Reshaping a nanobody against an F420-dependent oxidoreductase

A tryptophan on a helix marked the binding site on this target, a PPOX class F420-dependent oxidoreductase from Actinomycetota. Against its broad ring sat the framework and CDR3 loop of a 124-residue nanobody. Every structure and binding outcome described here was computed rather than measured.

Target sequence: MTAMSAIADEKYLQLTTFTRDGTPKQVPVWVVGMGDGTLGFTTALDTWKVKRIRHTPGVELVPSNARGVPKDGATPVEGTAEVVTGSRYEEILSRVKAKYGWQVGVVRFIAKLRRQEAVNCAVVVTLDS

Starting nanobody: QVQLQQSGGGLVQAGGSLRLSCAASGRTFGVVLMGWFRQAPGKEREFVGGIYSPTSATTYADSVRGRFTISRDDAKATVYLQMNSLKPEDTAVYYCATIKLPDDDGTGVFPDIWGQGTQVTVSS

Co-folded model of the target and the binder:
Amino acid sequence: MTAMSAIADEKYLQLTTFTRDGTPKQVPVWVVGMGDGTLGFTTALDTWKVKRIRHTPGVELVPSNARGVPKDGATPVEGTAEVVTGSRYEEILSRVKAKYGWQVGVVRFIAKLRRQEAVNCAVVVTLDS
Amino acid sequence: QVQLQQSGGGLVQAGGSLRLSCAASGRTFGVVLMGWFRQAPGKEREFVGGIYSPTSATTYADSVRGRFTISRDDAKATVYLQMNSLKPEDTAVYYCATIKLPDDDGTGVFPDIWGQGTQVTVSS
Repeated sequence: MTAMSAIADEKYLQLTTFTRDGTPKQVPVWVVGMGDGTLGFTTALDTWKVKRIRHTPGVELVPSNARGVPKDGATPVEGTAEVVTGSRYEEILSRVKAKYGWQVGVVRFIAKLRRQEAVNCAVVVTLDS
Repeated sequence: QVQLQQSGGGLVQAGGSLRLSCAASGRTFGVVLMGWFRQAPGKEREFVGGIYSPTSATTYADSVRGRFTISRDDAKATVYLQMNSLKPEDTAVYYCATIKLPDDDGTGVFPDIWGQGTQVTVSS
């Protein structure tokens, strides 16, 4: 409960997802609390992290800096991830815009530059207790 | 490691113009994305605009669109912010920054190396 509260307040988390053979893959994500004890983040649907979550929904999260380097003394928390679209995606996106302000503008600029036509989605993570 | 040295700025009357410079030095190879940001007193730092070197594509915040122009000089490793038709609400400390792209599948974009900032003050 204290750890759950603190992790939702972090600016960045390192997300670990796993390949089918169990190889960890790590990226930084922007995180929001959903108010029900779950966490959310947004991403493009056509990404490796989404593909990995769909076949292996177990994930790890750890507080990190913007580059995804774990903070000193932080330990990973395990959770189960679900990819969501539609109205649940829109709710998470609204929370991300509210929390991350100017960084949303930078992300949109990058997406435009890369000419991404991908459909966006979000991920809801339920942490193991 | 990249170092960003800013220049320009100062005091100008409303309607005037200034050009800010952001010169990159050190290990500048591979720096392909630069942004301009500003922070007014008591406010959050905001994105002003950015430039992607490979295509020279630019984008701007709505508040500056049509008045500010970002350009670059590859030979000098310098990015410019031309500010025209300045308004008192443009008063802020202006920063340039490199923008790091993630190595993996496309999230977690963040500004990485920041310039030292330069004050722009627009009087009425």

Numbering runs sequentially along each chain, without an antibody scheme. The tryptophan, target Trp102, shared a hydrophobic helical face with Val106, Phe109, Ile110 and Leu113. The binder's CDR3 also reached the target's strands and its positively charged Lys49 and Arg67. All substitutions below were made in the binder.

1. Y52F with D105N was likely detrimental to binding, relative to the starting design. In CDR2, Phe52 still lay against target Leu113. In CDR3, Asp105 had formed a salt bridge with target Lys49 and hydrogen bonds to the backbone of Trp48 and Lys49. Neutral asparagine lost these bonds, a plausible cause of the decline.

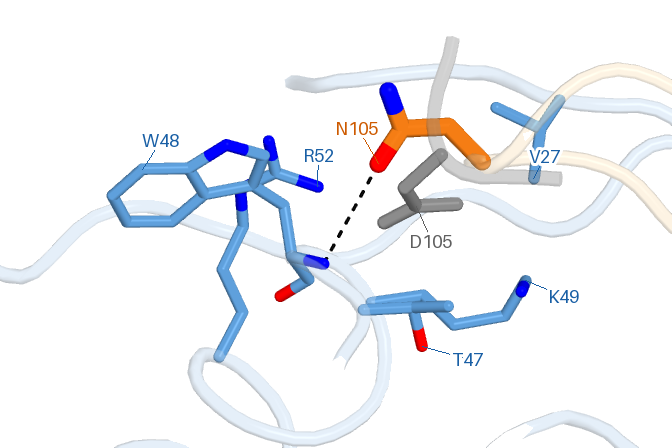
D105N near target Thr47, Trp48 and Lys49, with the old side chain gray, the new one orange and target residues blue. In every panel, a dashed line is a polar contact in that particular model; the discussion ignores those that don't recur across predictions.

2. With T58I and D112G, predicted affinity fell sharply. CDR2's Thr58 had only grazed target Phe109, while CDR3's Asp112 had paired with target Arg67. No reliable pose emerged, but removing that negative charge may have mattered.

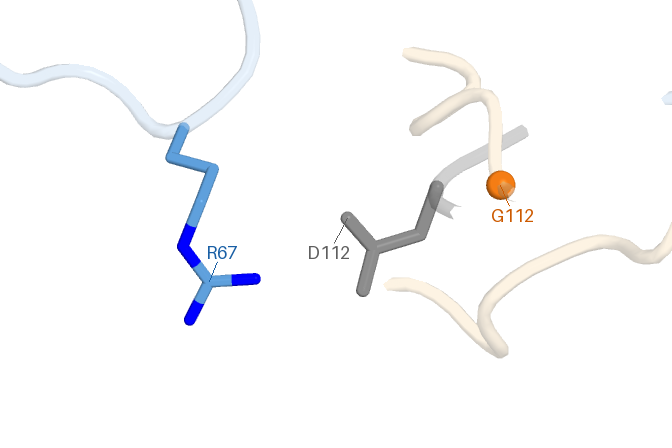
D112G beside target Arg67.

3. As a result of Y52K and K100R, computed affinity dropped steeply. Binder Tyr52 had rested on target Leu113, an unpromising neighbor for a charge. In CDR3, arginine retained the positive charge that Lys100 had held near target Arg67. The new contacts were uncertain.

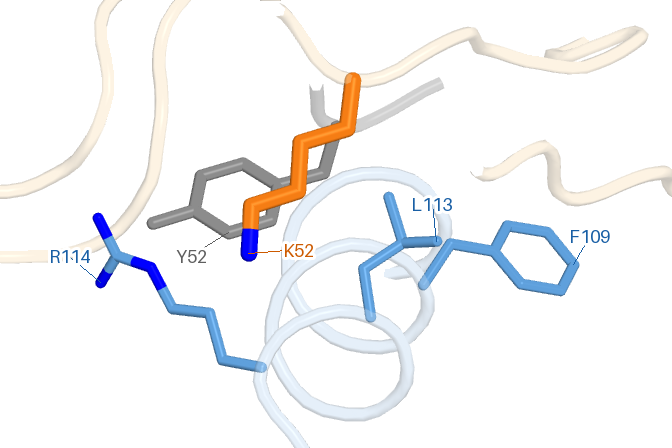
Y52K with target Phe109, Leu113 and Arg114.

4. The binder bearing Y52H and T59S was predicted to fall far short of the starting design and could not be placed confidently. Both CDR2 side chains became smaller and more polar, perhaps covering target Leu113 and Phe109 less well.

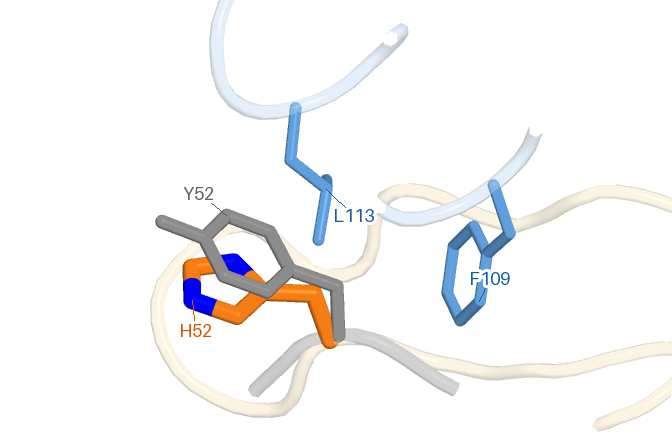
Y52H with target Phe109 and Leu113.

5. Y52W with F110H was likely harmful to binding. It enlarged the binder's ring beside target Leu113 and made the CDR3 ring against target Ala66 and Arg67 more polar. Without a dependable pose, the cause remained open.

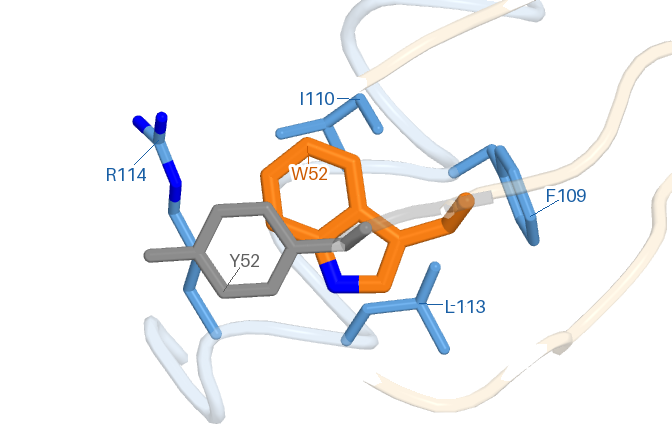
Y52W with target Phe109, Ile110 and Leu113.

6. Given T107V and P111G, both in CDR3, affinity was expected to decrease greatly. Thr107 had touched target Thr43, and Pro111 had leaned on target Trp102. The new arrangement was unclear, though glycine could have cost both packing and loop stiffness.

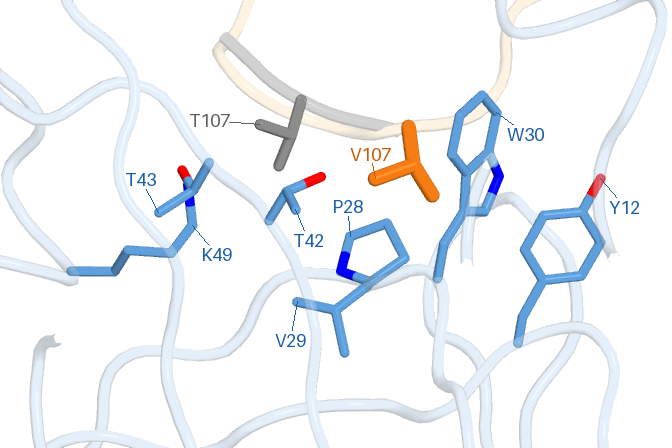
T107V with target Val29, Trp30 and Thr43.

7. Following G50M, D105Y and T107I, modelled affinity decreased. The pose shifted, and CDR2's Met50 met target Val106, Phe109 and Ile110, where glycine had made no lasting contact. Binder position 107 traded target Thr43 for Pro28. Tyr105 settled against target Ala44 and Ala118, giving up aspartate's salt bridge and hydrogen bonds, which the added packing apparently did not repay.

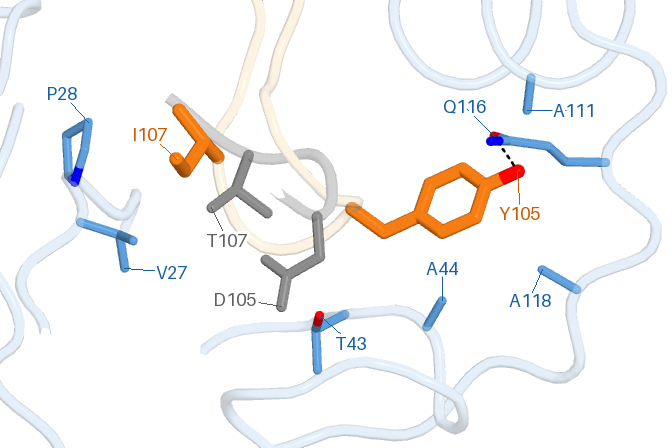
D105Y and T107I near target Pro28, Ala44 and Ala118, with the old binder laid onto the new pose.

8. The variant carrying T107P and G108L underperformed the starting design in the prediction. Proline replaced the threonine beside target Thr43, and leucine replaced a glycine with no stable partner. Both could have restricted CDR3's shape, but no trustworthy structure showed how.

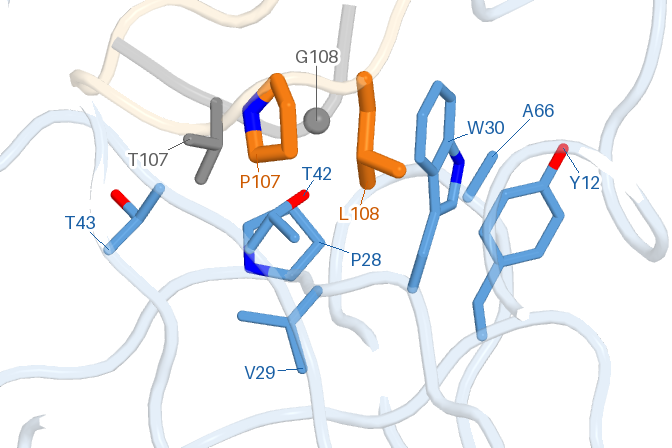
T107P and G108L with target Val29, Trp30 and Thr43.

9. I51Q with P111L was probably unfavorable for binding. CDR2's Ile51 had no persistent target contact, whereas binder Pro111 had lain against target Trp102. The complex was too uncertain to explain the loss.

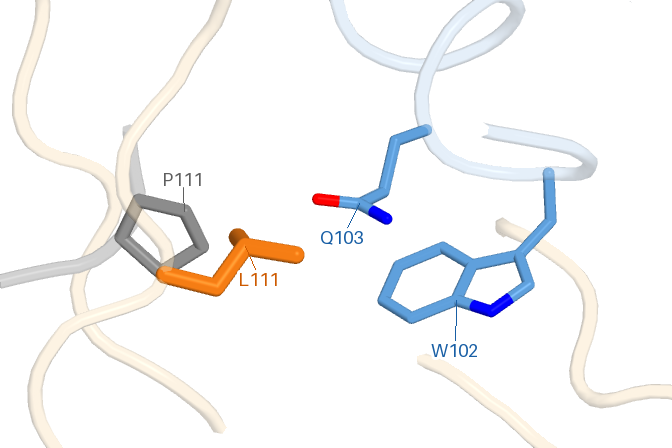
P111L with target Trp102 and Gln103.

10. With L33M and P102I, predicted affinity increased. In CDR1, flexible Met33 contacted target Val106 and Phe109, where leucine had contacted Phe109 and Ile110. In CDR3, Ile102 reached target Tyr12, Pro28 and Trp30, a patch proline had not engaged. The new hydrophobic packing may have outweighed binder Asp104 and Thr107 losing target Val27 and Thr43. Both substitutions were carried forward.

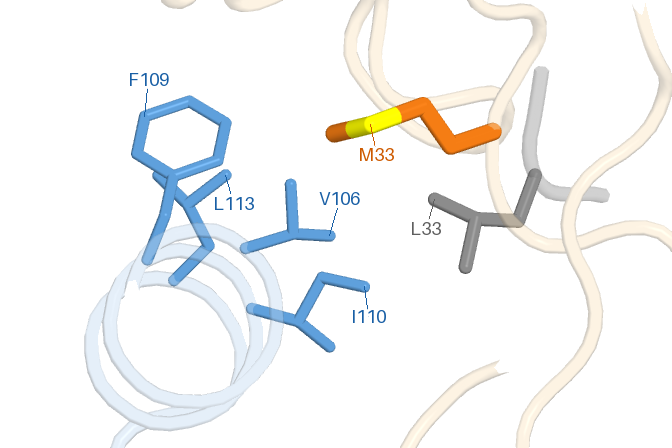
L33M with target Val106, Phe109 and Ile110.

11. As a result of T107S and G108Y, computed affinity rose. Binder Thr107, by then against target Val29, became a serine with only glancing contacts. Where Gly108 had skimmed the surface, tyrosine packed against target Val29 and Trp30 and hydrogen-bonded to the backbone of Thr42, although binder Ile102 lost Trp30. A ring with a polar tip seemed well suited to these strands. This variant became the best design so far.

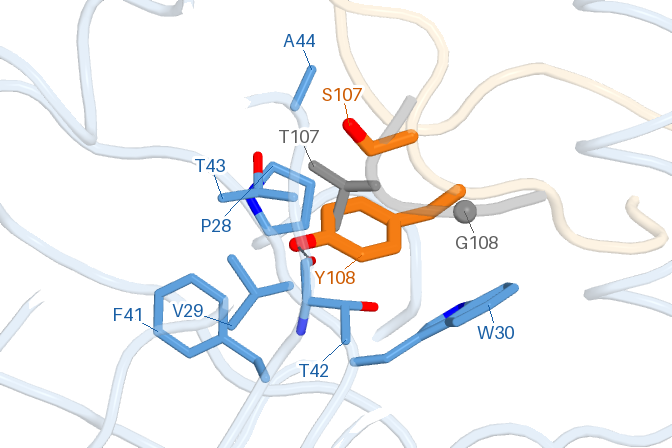
G108Y and T107S with target Val29, Trp30 and Thr42.

12. The binder bearing L101A and S107E was predicted to trail the best design so far by a wide margin. Glu107 gained a salt bridge to target Lys49 and hydrogen bonds to Thr43 and the Ala44 backbone. Binder position 101 lost a faint touch on target Arg114, and Ile102 lost target Tyr12. These contacts did not readily explain so large a drop, though stripping water from glutamate can be costly.

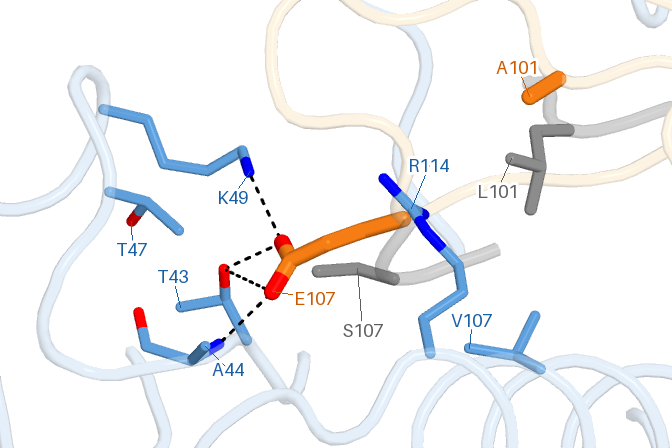
S107E and L101A with target Thr43, Lys49 and Arg114.

13. G30S, I102L and P111V together were likely beneficial, relative to the best design so far. Binder Leu102 kept target Tyr12 and Pro28 and added Ala66, suggesting a better fit. Val111 preserved the contact with target Trp102, and CDR1's position 30 still had no steady partner. A backbone hydrogen bond between binder Val109 and target Gln103 disappeared. All three substitutions were kept.

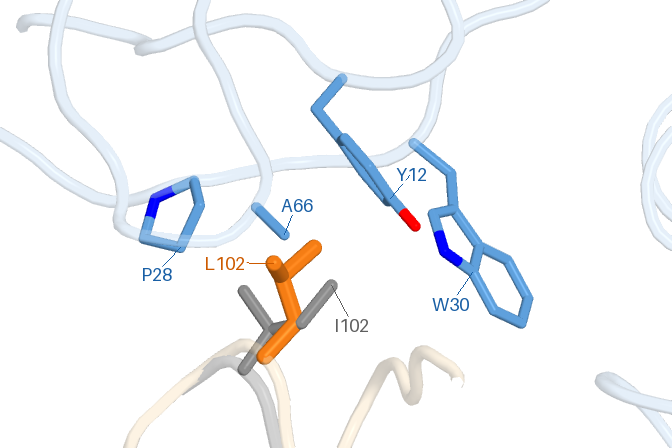
I102L with target Tyr12, Pro28 and Ala66.

14. Given M33F and Y108P, affinity was expected to fall markedly. Binder Phe33 touched the same helical residues as methionine. Pro108 contacted target Tyr12, Pro28, Val29 and Trp30 but lost the Thr42 hydrogen bond. Binder Leu102 also lost target Tyr12 and Ala66, and Val32 lost target Ile110. Gains elsewhere, including a hydrogen bond from binder Tyr52 to target Arg114, apparently could not compensate.

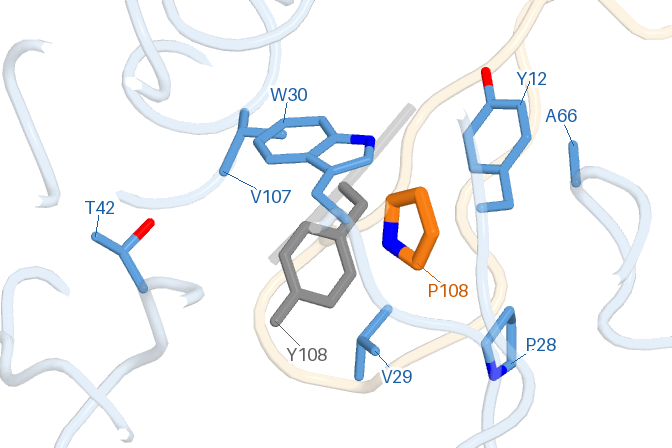
Y108P with target Val29, Trp30 and Thr42.

15. Following D105Y and Y108I, modelled affinity decreased greatly. Binder Tyr105 stayed against target Thr47 but lacked the Lys49 salt bridge. Ile108 behaved much as proline had: the bond to target Thr42 vanished, and binder Leu102 again left target Tyr12 and Ala66. Hydrophobic contact seemed a poor replacement for these polar anchors.

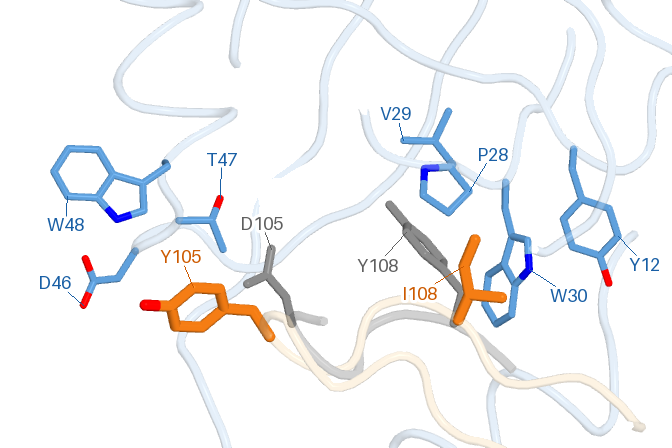
Y108I and D105Y with target Tyr12, Trp30 and Thr47.

16. The variant carrying S107L and Y108F was predicted to bind far more weakly than the best design so far. Phenylalanine lacked the hydroxyl that presumably bonded to target Thr42, and leucine added bulk where serine had only brushed the target. Either might have mattered, but the pose was unresolved.

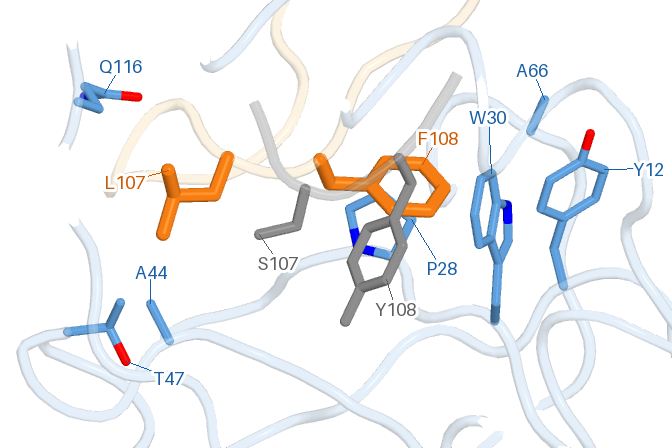
Y108F and S107L with target Pro28, Trp30 and Ala44.

17. Y52S, L102N and S107A together were likely very detrimental to binding. Binder Ser52 scarcely reached target Ile110 and Leu113, which tyrosine had covered. Asn102 hydrogen-bonded to the backbone of target Pro28 but gave up Tyr12 and Ala66, while Ala107 merely grazed target Val107. Lost hydrophobic packing was a reasonable explanation.

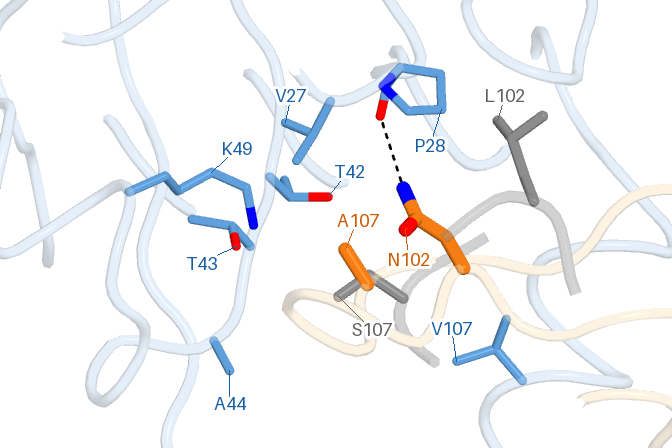
L102N and S107A with target Pro28, Thr43 and Val107.

The best design overall was variant 13, which differed from the start by G30S, L33M, P102L, T107S, G108Y and P111V. It was predicted to bind far better than the starting nanobody, with a confidently modelled interface.

Final nanobody: QVQLQQSGGGLVQAGGSLRLSCAASGRTFSVVMMGWFRQAPGKEREFVGGIYSPTSATTYADSVRGRFTISRDDAKATVYLQMNSLKPEDTAVYYCATIKLLDDDGSYVFVDIWGQGTQVTVSS

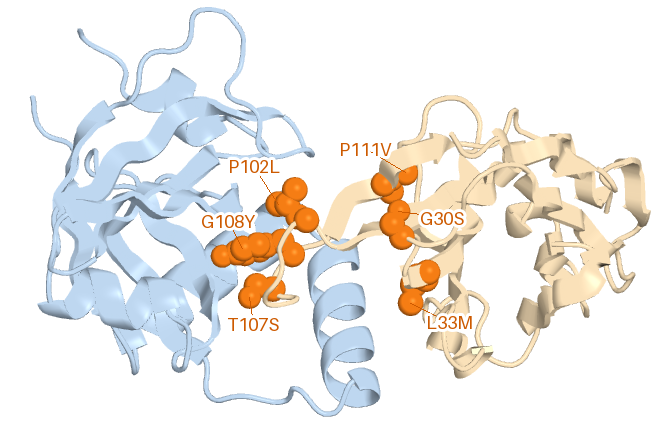
The final complex, with the target pale blue, the binder pale orange and side chains that differ from the start as orange spheres.

For this target, the predictions favored broad hydrophobic cover of the helix. Binder Phe37, Phe47, Ile99 and Val111 surrounded target Trp102, while binder Val32, Met33, Tyr52, Ala57, Thr59 and Val109 covered the turns out to target Leu113. Across the strands and nearby loops, they favored an aliphatic side chain at binder position 102, a small serine at 107, and a tyrosine at 108 that could both pack and bond to the target backbone. Binder Phe110 added aromatic packing, and Asp105 supplied a negative partner for target Lys49.

Because substitutions always came in groups, the lessons for single positions remained inferences. The predictions argued against replacing binder Tyr52 or Tyr108, removing the charge at 105 or 112, putting a polar residue at 102, or placing bulk or charge at 107. They also cautioned against trading snug hydrophobic packing for an extra hydrogen bond or salt bridge.